Stepwise mutation of a nanobody against a YqcC-like domain-containing protein

The site addressed here posed a mixed chemical problem. Its centre was greasy, built from isoleucine, valine, alanine, proline and tyrosine side chains on helices and neighbouring loops, but acidic aspartate and glutamate residues were set in and around that surface. A binder therefore had to bury nonpolar side chains against the greasy part without leaving the acids unanswered. The target was the YqcC-like domain-containing protein from Gammaproteobacteria, and the binder was a nanobody, a single antibody domain that makes contact largely through three loops, CDR1, CDR2 and CDR3. Every structure and every outcome below was computed, and none has been checked in the laboratory.

Target sequence: MNNQEVLALLDAMETELRCLNVWETCPPSSEALSSTTPFCIDTLQMSQWLQWVFMPRIRAIVEAGGVLPSGANMKPYAQEALPVDKIESEQLILLIERFDRLMQ

Starting nanobody: QVQLQESGGGLVQAGGSLRLSCAASGSGSNIFLFGWYRQAPGKQRELLASILRRGVTNYADSVKDRFTISRDNAKNTVYLQINSLKPEDTAVYYCNSLLVLSSRYKETYWGQGTQVTVSS

Predicted complex (target, then binder):
């Protein structure tokens, strides 16, 4: 596992989310973050799940020297969910795919 | 308003199989996502599998080799095939559905649950 590659992907994802104007300064409620639906799709937009759930989890694992989750398959979900949230970004899909490959 | 009706639970011996069904009825029946959950006594409810309208599936690691989710959009029905059952699969199994009414408004619905009991 290349921690520098993972950290660079996290930085690129933050940059893209900011460019899309979907990066938030205030977190969702604890109730929203506690959703048991996949990707918190009932309570969060995909961009919020990435910012407040996925990215902090990945950063915490890397900073603790842990092993990234395996079996990631976020790209097909993002391809269906992002249009519902009216988010159009080929770059965001590319970044999600790169994470899927790192966490195979 | 959507109502969910699960069926197909029951008592089965270890190693056996069941097929759970969940039919959605009522207005606004354009279901974006179905999910199957279970809750064993004294445990938190856990997500087992989900399926999006276009067929994209997700499985919990604990069940992905034994469980298969599918849906029939014409019938607004989701299925869970559960194979190679073990006593630890004993739980109430719940169907969940998500409707997307607009880009910012989503509603979730739960069924009443169906009991699956696996004897050794």
């Amino acid at each position: 596992m290349n921690n520098q590659e993972v950290l660079a992907l996290l930085d690129a994802m933050e940059t893209e989310l900011r460019c899309l104007n979907v990066w938030e300064t205030c977190p969702p409620s604890s109730e929203a973050l506690s959703s048991t639906t996949p990707f918190c799709i009932d309570t969060l937009q995909m961009s919020q799940w990435l910012q407040w759930v996925f990215m902090p989890r990945i950063r915490a694992i890397v900073e603790a020297g842990g092993v990234l989750p395996s079996g990631a398959n976020m790209k097909p979900y993002a391809q269906e969910a992002l249009p519902v949230d009216k988010i159009e970004s080929e770059q965001l899909i590319l970044l999600i795919e790169r994470f899927d490959r790192l966490m195979q | 308003q959507v109502q969910l009706q699960e069926s197909g639970g029951g008592l089965v011996q270890a190693g056996g199989s069941l097929r759970l069904s969940c039919a959605a009825s009522g207005s606004g029946s354009n279901i974006f996502l179905f999910g199957w959950y279970r809750q064993a006594p004294g445990k938190q409810r856990e997500l087992l599998a989900s399926i999006l309208r276009r067929g994209v599936t997700n499985y919990a690691d604990s069940v992905k080799d034994r469980f298969t989710i599918s849906r029939d959009n014409a019938k607004n029905t989701v299925y869970l095939q559960i194979n190679s059952l073990k006593p630890e699969d004993t739980a109430v199994y719940y169907c969940n559905s998500l409707l997307v009414l607009s880009s910012r408004y989503k509603e979730t619905y739960w069924g009443q649950g169906t009991q699956v009991t696996v004897s050794s």

Residues were numbered sequentially along each chain. Each step was compared with the best design so far, which at the outset was the starting nanobody.

Step 1. Valine 56 to lysine and lysine 106 to methionine were introduced together. Val56, in CDR2, lay against target Pro76. Lys106, in CDR3, hydrogen-bonded through its side chain to the backbone of target Ile41 and formed a salt bridge with target Asp85. The double mutant was inferior by the score, and the starting nanobody was kept. The model did not place the variant with confidence, so no new contacts could be read. Methionine has no charge to offer Asp85, which may have contributed, but the two mutations were not separated.

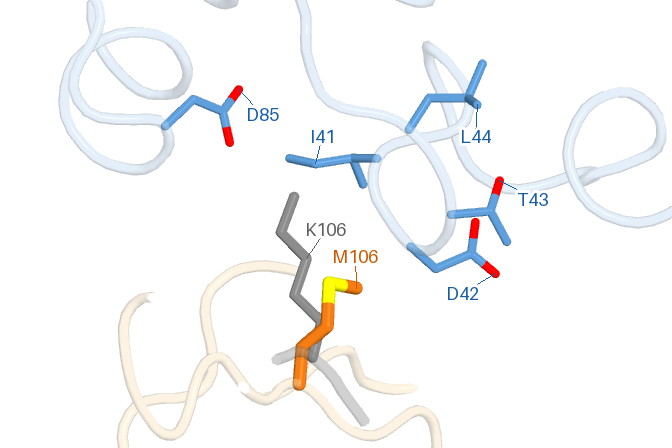
This close-up shows lysine 106 to methionine laid onto the earlier design's pose, with the old side chain in gray, the new one in orange and target residues Ile41, Asp42, Thr43, Leu44 and Asp85 in blue. Each close-up shows one of several predicted models, with close polar atoms joined by dashes; the text goes by what most predictions agree on, which may be fewer bonds.

Step 2. Leucine 33 to isoleucine, in CDR1, was combined with leucine 98 to glutamate, in CDR3. Leu33 made only slight contact with target Thr37 and Ile41, whereas Leu98 sat firmly against Ile41 and Asp42. The pair was predicted to be strongly damaging, and the starting nanobody remained the best design so far. No reliable placement was obtained. A likely contributor was the glutamate, which would bring negative charge to a spot shared by a greasy isoleucine and an aspartate.

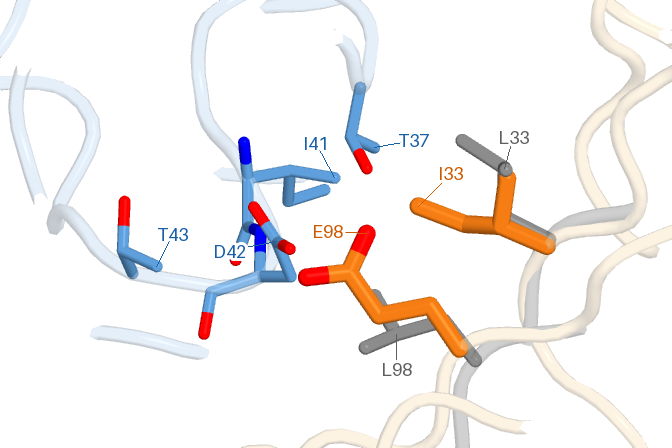
This close-up shows leucine 33 to isoleucine and leucine 98 to glutamate laid onto the earlier design's pose, with target residues Thr37, Ile41, Asp42 and Thr43.

Step 3. Leucine 52 to proline was a single mutation in CDR2. Leu52 rested on target Tyr77 and on Glu80 beside it. The variant was a much poorer predicted binder, and it was not carried forward. The modelled complex lost its confident arrangement, leaving no dependable contacts for Pro52. Proline is smaller than leucine and restricts the backbone, so it probably could not replace leucine's nonpolar cover here.

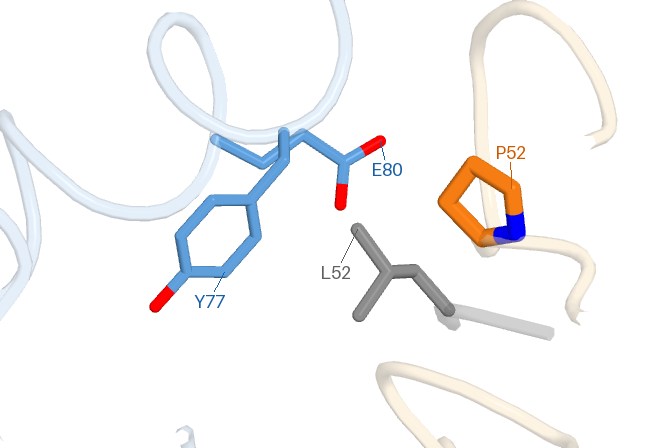
This close-up shows leucine 52 to proline, with target residues Tyr77 and Glu80.

Step 4. Serine 103 to proline was a single mutation in CDR3. Ser103 only grazed target Gln45, Val84 and Asp85. The mutation was predicted to be advantageous, and the proline was carried forward in the new best design so far. Pro103 lay against Asp85 and Lys86, while in CDR2 Val56 gained contact with Tyr77 and Asn58 gained contact with Pro38. The inferred benefit was proline's larger nonpolar surface, perhaps helped by a stiffer loop.

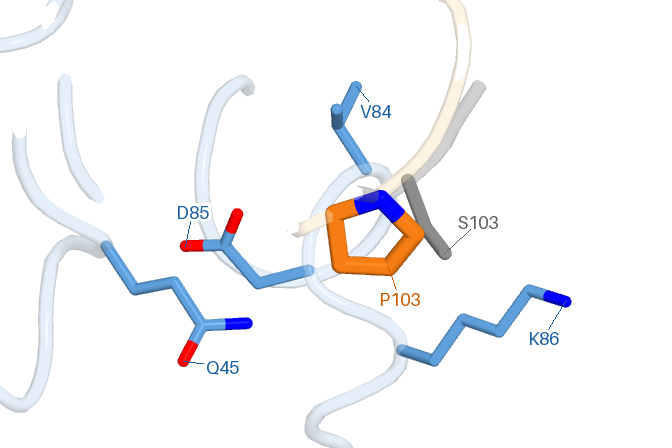
This close-up shows serine 103 to proline, with target residues Gln45, Val84, Asp85 and Lys86.

Step 5. Arginine 54 to glycine, in CDR2, was paired with leucine 98 to phenylalanine. Arg54 hydrogen-bonded through its backbone to target Glu80 and also covered that residue with its side chain; Leu98 still held Ile41 and Asp42. By the score the pair was inferior, and the best design so far was unchanged. Gly54 kept the backbone hydrogen bond but lost the side-chain contact. Phe98 kept both leucine contacts and added Thr37. Elsewhere, Phe32 exchanged Val84 for Tyr77, Val56 lost Tyr77 and Asn58 lost Pro38. These scattered losses may outweigh the extra contact at Thr37, though neither mutation can be blamed alone.

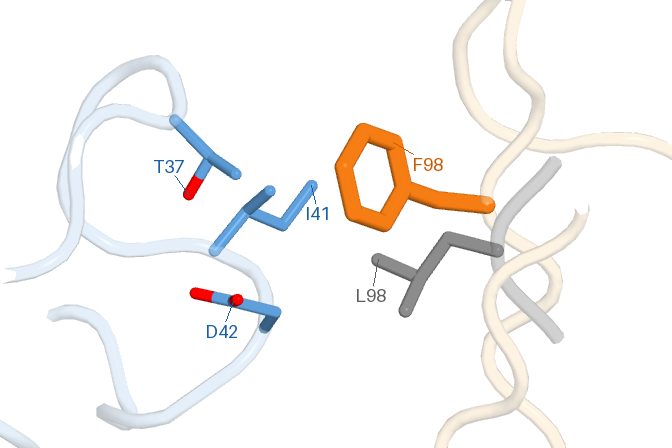
This close-up shows leucine 98 to phenylalanine, with target residues Thr37, Ile41 and Asp42.

Step 6. Leucine 98 to tryptophan was tested alone. The leucine it replaced was in contact with target Ile41 and Asp42. Tryptophan was predicted to be severely damaging at this position, and leucine was retained. The variant had no trustworthy pose. Tryptophan is much bulkier than leucine, so a plausible reading is that the space beside Ile41 could not accommodate it.

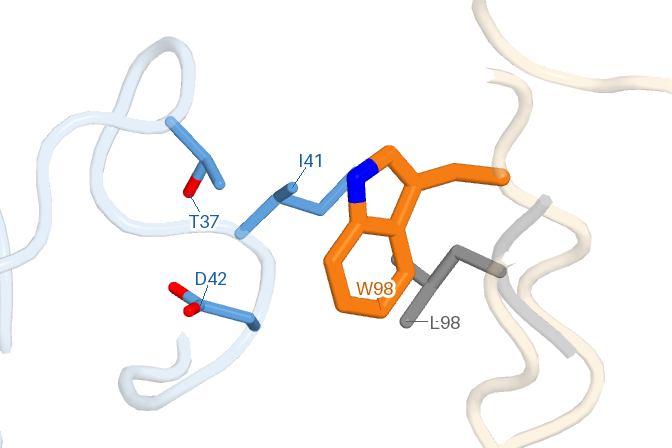
This close-up shows leucine 98 to tryptophan, with target residues Thr37, Ile41 and Asp42.

Step 7. Asparagine 58 to glycine, in CDR2, was made together with lysine 106 to glutamine. Asn58 touched target Pro38 and Tyr77. In this design, the Lys106 side chain hydrogen-bonded to the backbones of Ile41 and Leu44 and lay along Asp42. The double mutant fell far below the best design so far and was set aside. Its binding mode could not be modelled confidently. Glutamine is polar but uncharged, so weaker attraction to the nearby acids is one possible cause; the loss of the asparagine side chain is another.

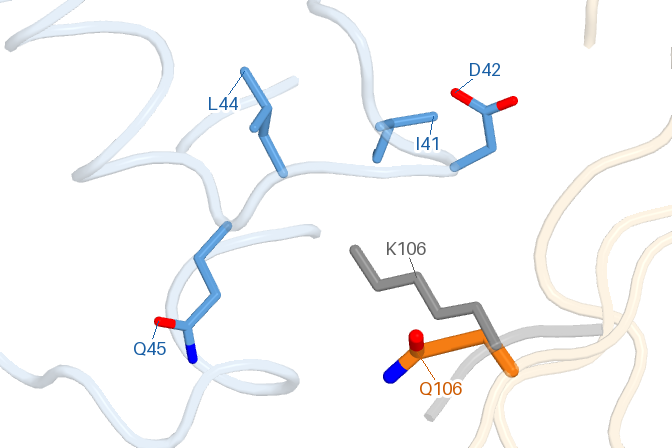
This close-up shows lysine 106 to glutamine laid onto the earlier design's pose, with target residues Ile41, Asp42, Leu44 and Gln45.

Step 8. Phenylalanine 32 to serine was a single mutation in CDR1. Phe32 covered target Ile41 and Val84, two nonpolar residues. Its replacement made a far poorer predicted binder, and phenylalanine stayed. No contacts could be assigned to Ser32 with confidence. Serine is small and polar, and it most likely left the greasy surface uncovered.

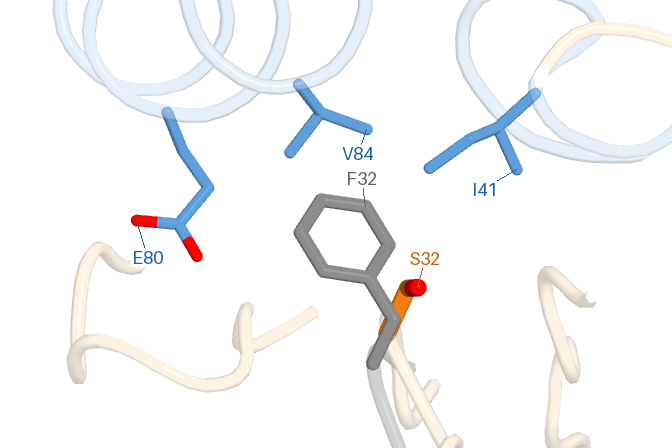
This close-up shows phenylalanine 32 to serine, with target residues Ile41, Glu80 and Val84.

Step 9. Leucine 52 to proline appeared again, this time in the background that carried Pro103. Leu52 had the same partners as before, target Tyr77 and Glu80. The mutation was again predicted to be heavily damaging, and the best design so far kept its leucine. As in the starting background, the model offered no secure placement. Pro103 evidently did not compensate for the nonpolar side chain lost at position 52.

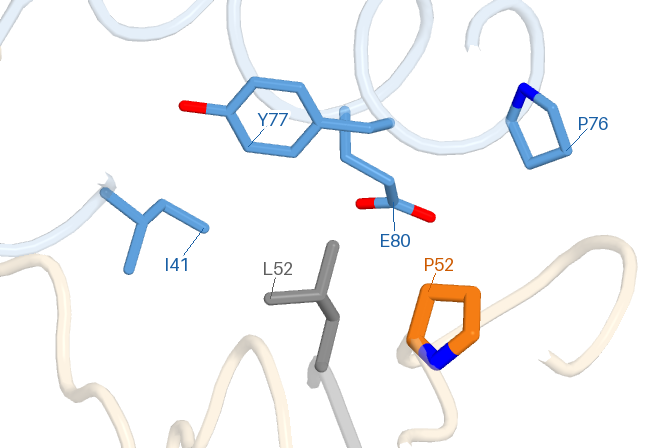
This close-up shows leucine 52 to proline, with target residues Ile41, Pro76, Tyr77 and Glu80.

Step 10. Serine 50 to glycine, in CDR2, accompanied leucine 98 to methionine. Ser50 came only lightly against target Pro38 and Tyr77, while Leu98 made its usual contacts with Ile41 and Asp42. The score dropped sharply, and neither mutation was kept. The interface could not be modelled reliably. Methionine is nonpolar and not far from leucine in size, so simple chemistry does not explain the scale of the loss, nor can it be assigned to one mutation.

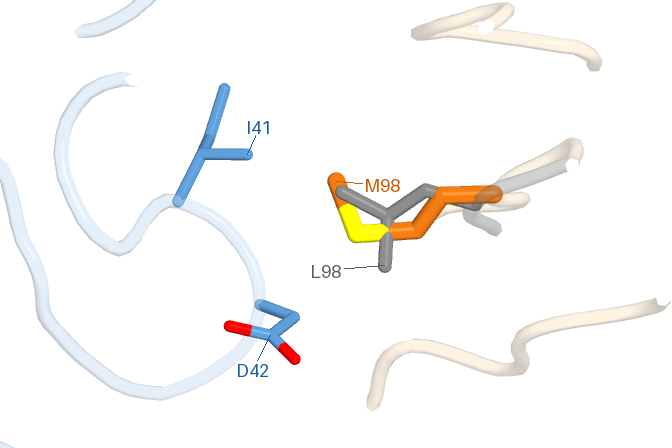
This close-up shows leucine 98 to methionine, with target residues Ile41 and Asp42.

Step 11. Phenylalanine 32 to glycine and asparagine 58 to isoleucine were combined. Phe32 covered target Ile41 and Val84, and Asn58 touched Pro38 and Tyr77. Together the mutations were predicted to be very damaging, and both original residues were retained. No firm pose emerged. Glycine removes the aromatic side chain entirely, which would fit the result for serine at position 32; the effect of Ile58 remained hidden behind that change.

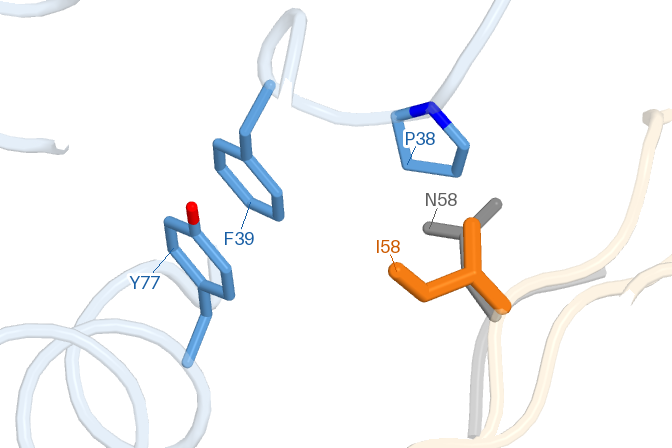
This close-up shows asparagine 58 to isoleucine, with target residues Pro38, Phe39 and Tyr77.

Step 12. Leucine 52 to glutamate was a single mutation. The leucine was in contact with target Tyr77 and Glu80. Glutamate made a markedly inferior design by the score, and it was not adopted. The variant lacked a confident placement. The probable reason was charge: glutamate put a negative group near the target's own Glu80 and gave up leucine's nonpolar surface.

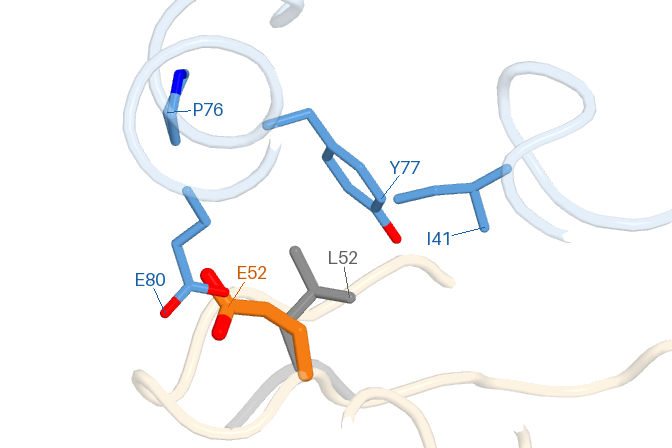
This close-up shows leucine 52 to glutamate laid onto the earlier design's pose, with target residues Ile41, Pro76, Tyr77 and Glu80.

Step 13. Lysine 106 to arginine was a single, charge-preserving mutation. Lys106 hydrogen-bonded through its side chain to the backbones of target Ile41 and Leu44 and lay along Asp42. The arginine variant was superior by the score and became the best design so far, carrying Pro103 and Arg106. Arg106 kept the hydrogen bond to Ile41 and the contact with Asp42, gave up the one to Leu44, and formed a salt bridge with Asp85. Phe32 also gained contact with Ala81. Arginine's larger charged group probably served the two acids better.

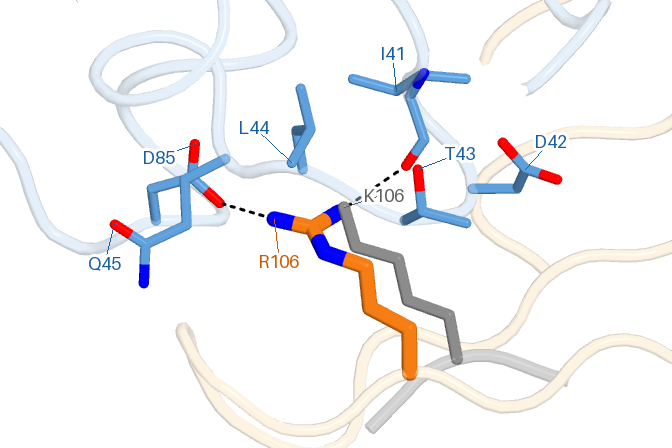
This close-up shows lysine 106 to arginine, with target residues Ile41, Asp42, Thr43, Leu44, Gln45 and Asp85.

Step 14. Arginine 104 to phenylalanine was a single mutation in CDR3. Arg104 made no more than marginal contact with target Gln45. Even so, the change was predicted to be highly damaging, and arginine was kept. The nanobody was modelled in a different pose, with Phe104 against Trp49, Val53, Phe54, Arg57, Ile58 and Pro69. An exposed aromatic side chain may have favoured this other, largely nonpolar surface over the intended site.

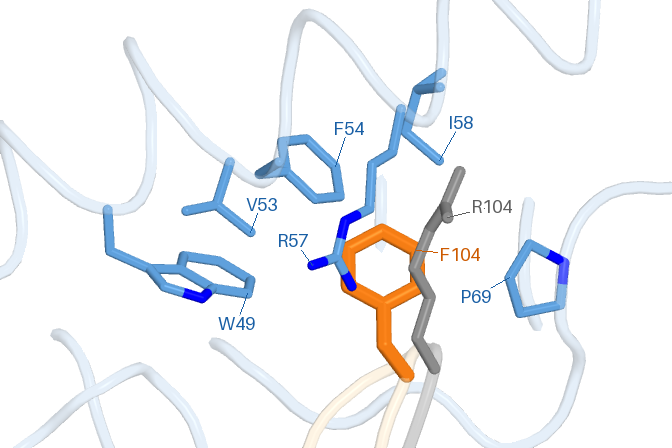
This close-up shows arginine 104 to phenylalanine, with the old binder laid onto the new pose and target residues Trp49, Val53, Phe54, Arg57, Ile58 and Pro69.

Step 15. Arginine 54 to lysine was combined with arginine 106 to lysine. Arg54 contacted target Glu80 through both a backbone hydrogen bond and its side chain. Arg106 held the Ile41 backbone, Asp42 and Asp85. The pair was a poorer predicted binder, so both arginines stayed. Lys54 reproduced the contacts of Arg54. Lys106 recovered a hydrogen bond to the Leu44 backbone but lost the salt bridge with Asp85. Ser50 gained Pro38, whereas Phe32 lost Ala81 and Pro103 lost a backbone hydrogen bond to Gln45. The missing salt bridge is the likeliest reason, in keeping with step 13, although Lys54 was not tested alone.

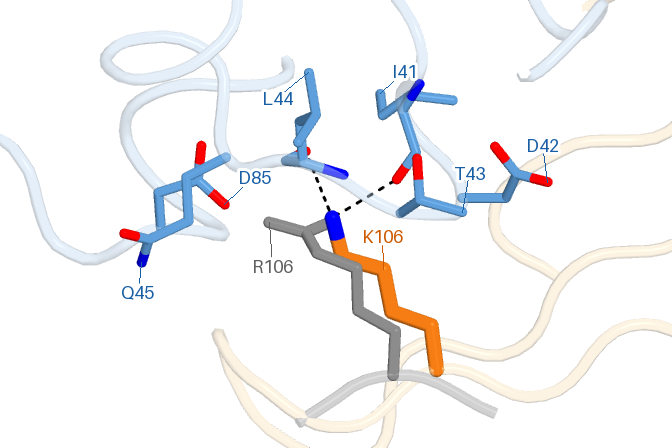
This close-up shows arginine 106 to lysine, with target residues Ile41, Asp42, Thr43, Leu44, Gln45 and Asp85.

Step 16. Leucine 33 to arginine was introduced with valine 56 to alanine. Leu33 touched target Thr37 and Ile41 only weakly. Val56 lay against Pro76, Tyr77 and Glu80 and hydrogen-bonded to Glu80 through its backbone. The double mutant was superior by the score, and both mutations were carried forward. Arg33 rested on Ile41; Ala56 kept Pro76 and the backbone hydrogen bond but lost its contacts with Tyr77 and the Glu80 side. Pro103 exchanged its backbone hydrogen bond to Gln45 for side-chain contact, and Arg104 formed a salt bridge with Glu24. Added positive charge near an acidic site may have helped, but the shares of the two mutations are unknown.

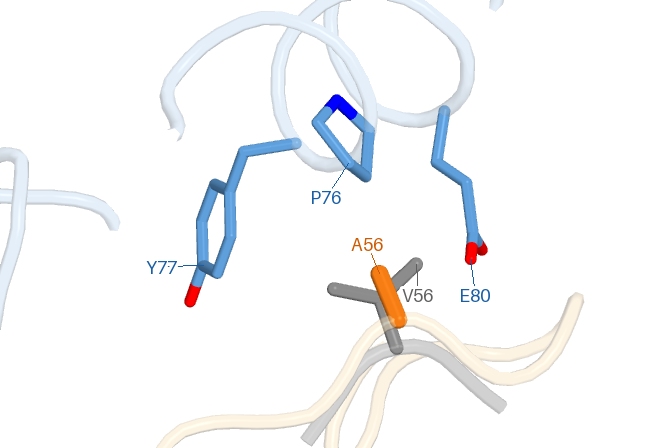
This close-up shows valine 56 to alanine, with target residues Pro76, Tyr77 and Glu80.

The best design overall was the product of step 16. It carried Arg33, Ala56, Pro103 and Arg106, and it was predicted to be far superior to the starting nanobody.

Final nanobody: QVQLQESGGGLVQAGGSLRLSCAASGSGSNIFRFGWYRQAPGKQRELLASILRRGATNYADSVKDRFTISRDNAKNTVYLQINSLKPEDTAVYYCNSLLVLSPRYRETYWGQGTQVTVSS

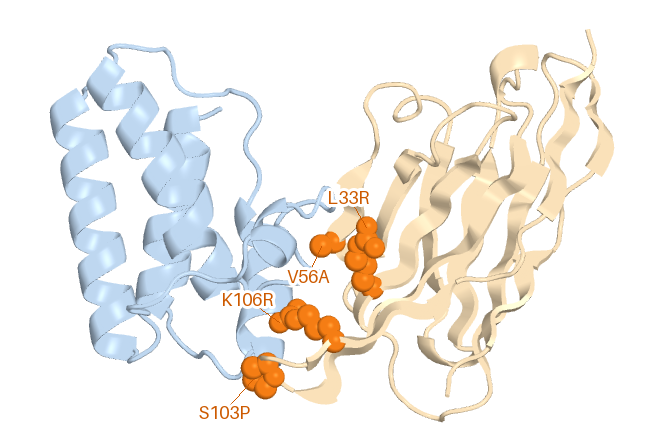
The whole final complex is shown with the target in pale blue, the binder in pale orange and the side chains that differ from the start as orange spheres.

Taken together, the predictions favored a binder with a nonpolar core and positive charge around it. At position 32, a large aromatic side chain was favored over Ile41, Ala81 and Val84; serine alone failed there, as did glycine in a pair. Position 52 called for leucine against Tyr77 and Glu80, and both proline and glutamate were strongly disfavored. Leucine was also the best residue tried at position 98, beside Ile41 and Asp42. Tryptophan alone was far worse, while glutamate, phenylalanine and methionine also lost ground, though only in pairs.

Position 106 favored a positive side chain, with arginine ahead of lysine, to meet Asp42 and Asp85; the uncharged replacements fared worse, but always alongside a second mutation. Proline suited position 103, next to Asp85 and Lys86. At position 104, arginine was preferable to phenylalanine, which was modelled drawing the nanobody to another surface. Arginine 33 and alanine 56 were favorable as a pair, with their separate effects unresolved, and positions 50, 54 and 58 were never tested alone. For this target, the predictions advise against negative charge near its acids, against small or polar replacements in the nonpolar core, and against assuming that a larger aromatic side chain will improve a contact that leucine already fills.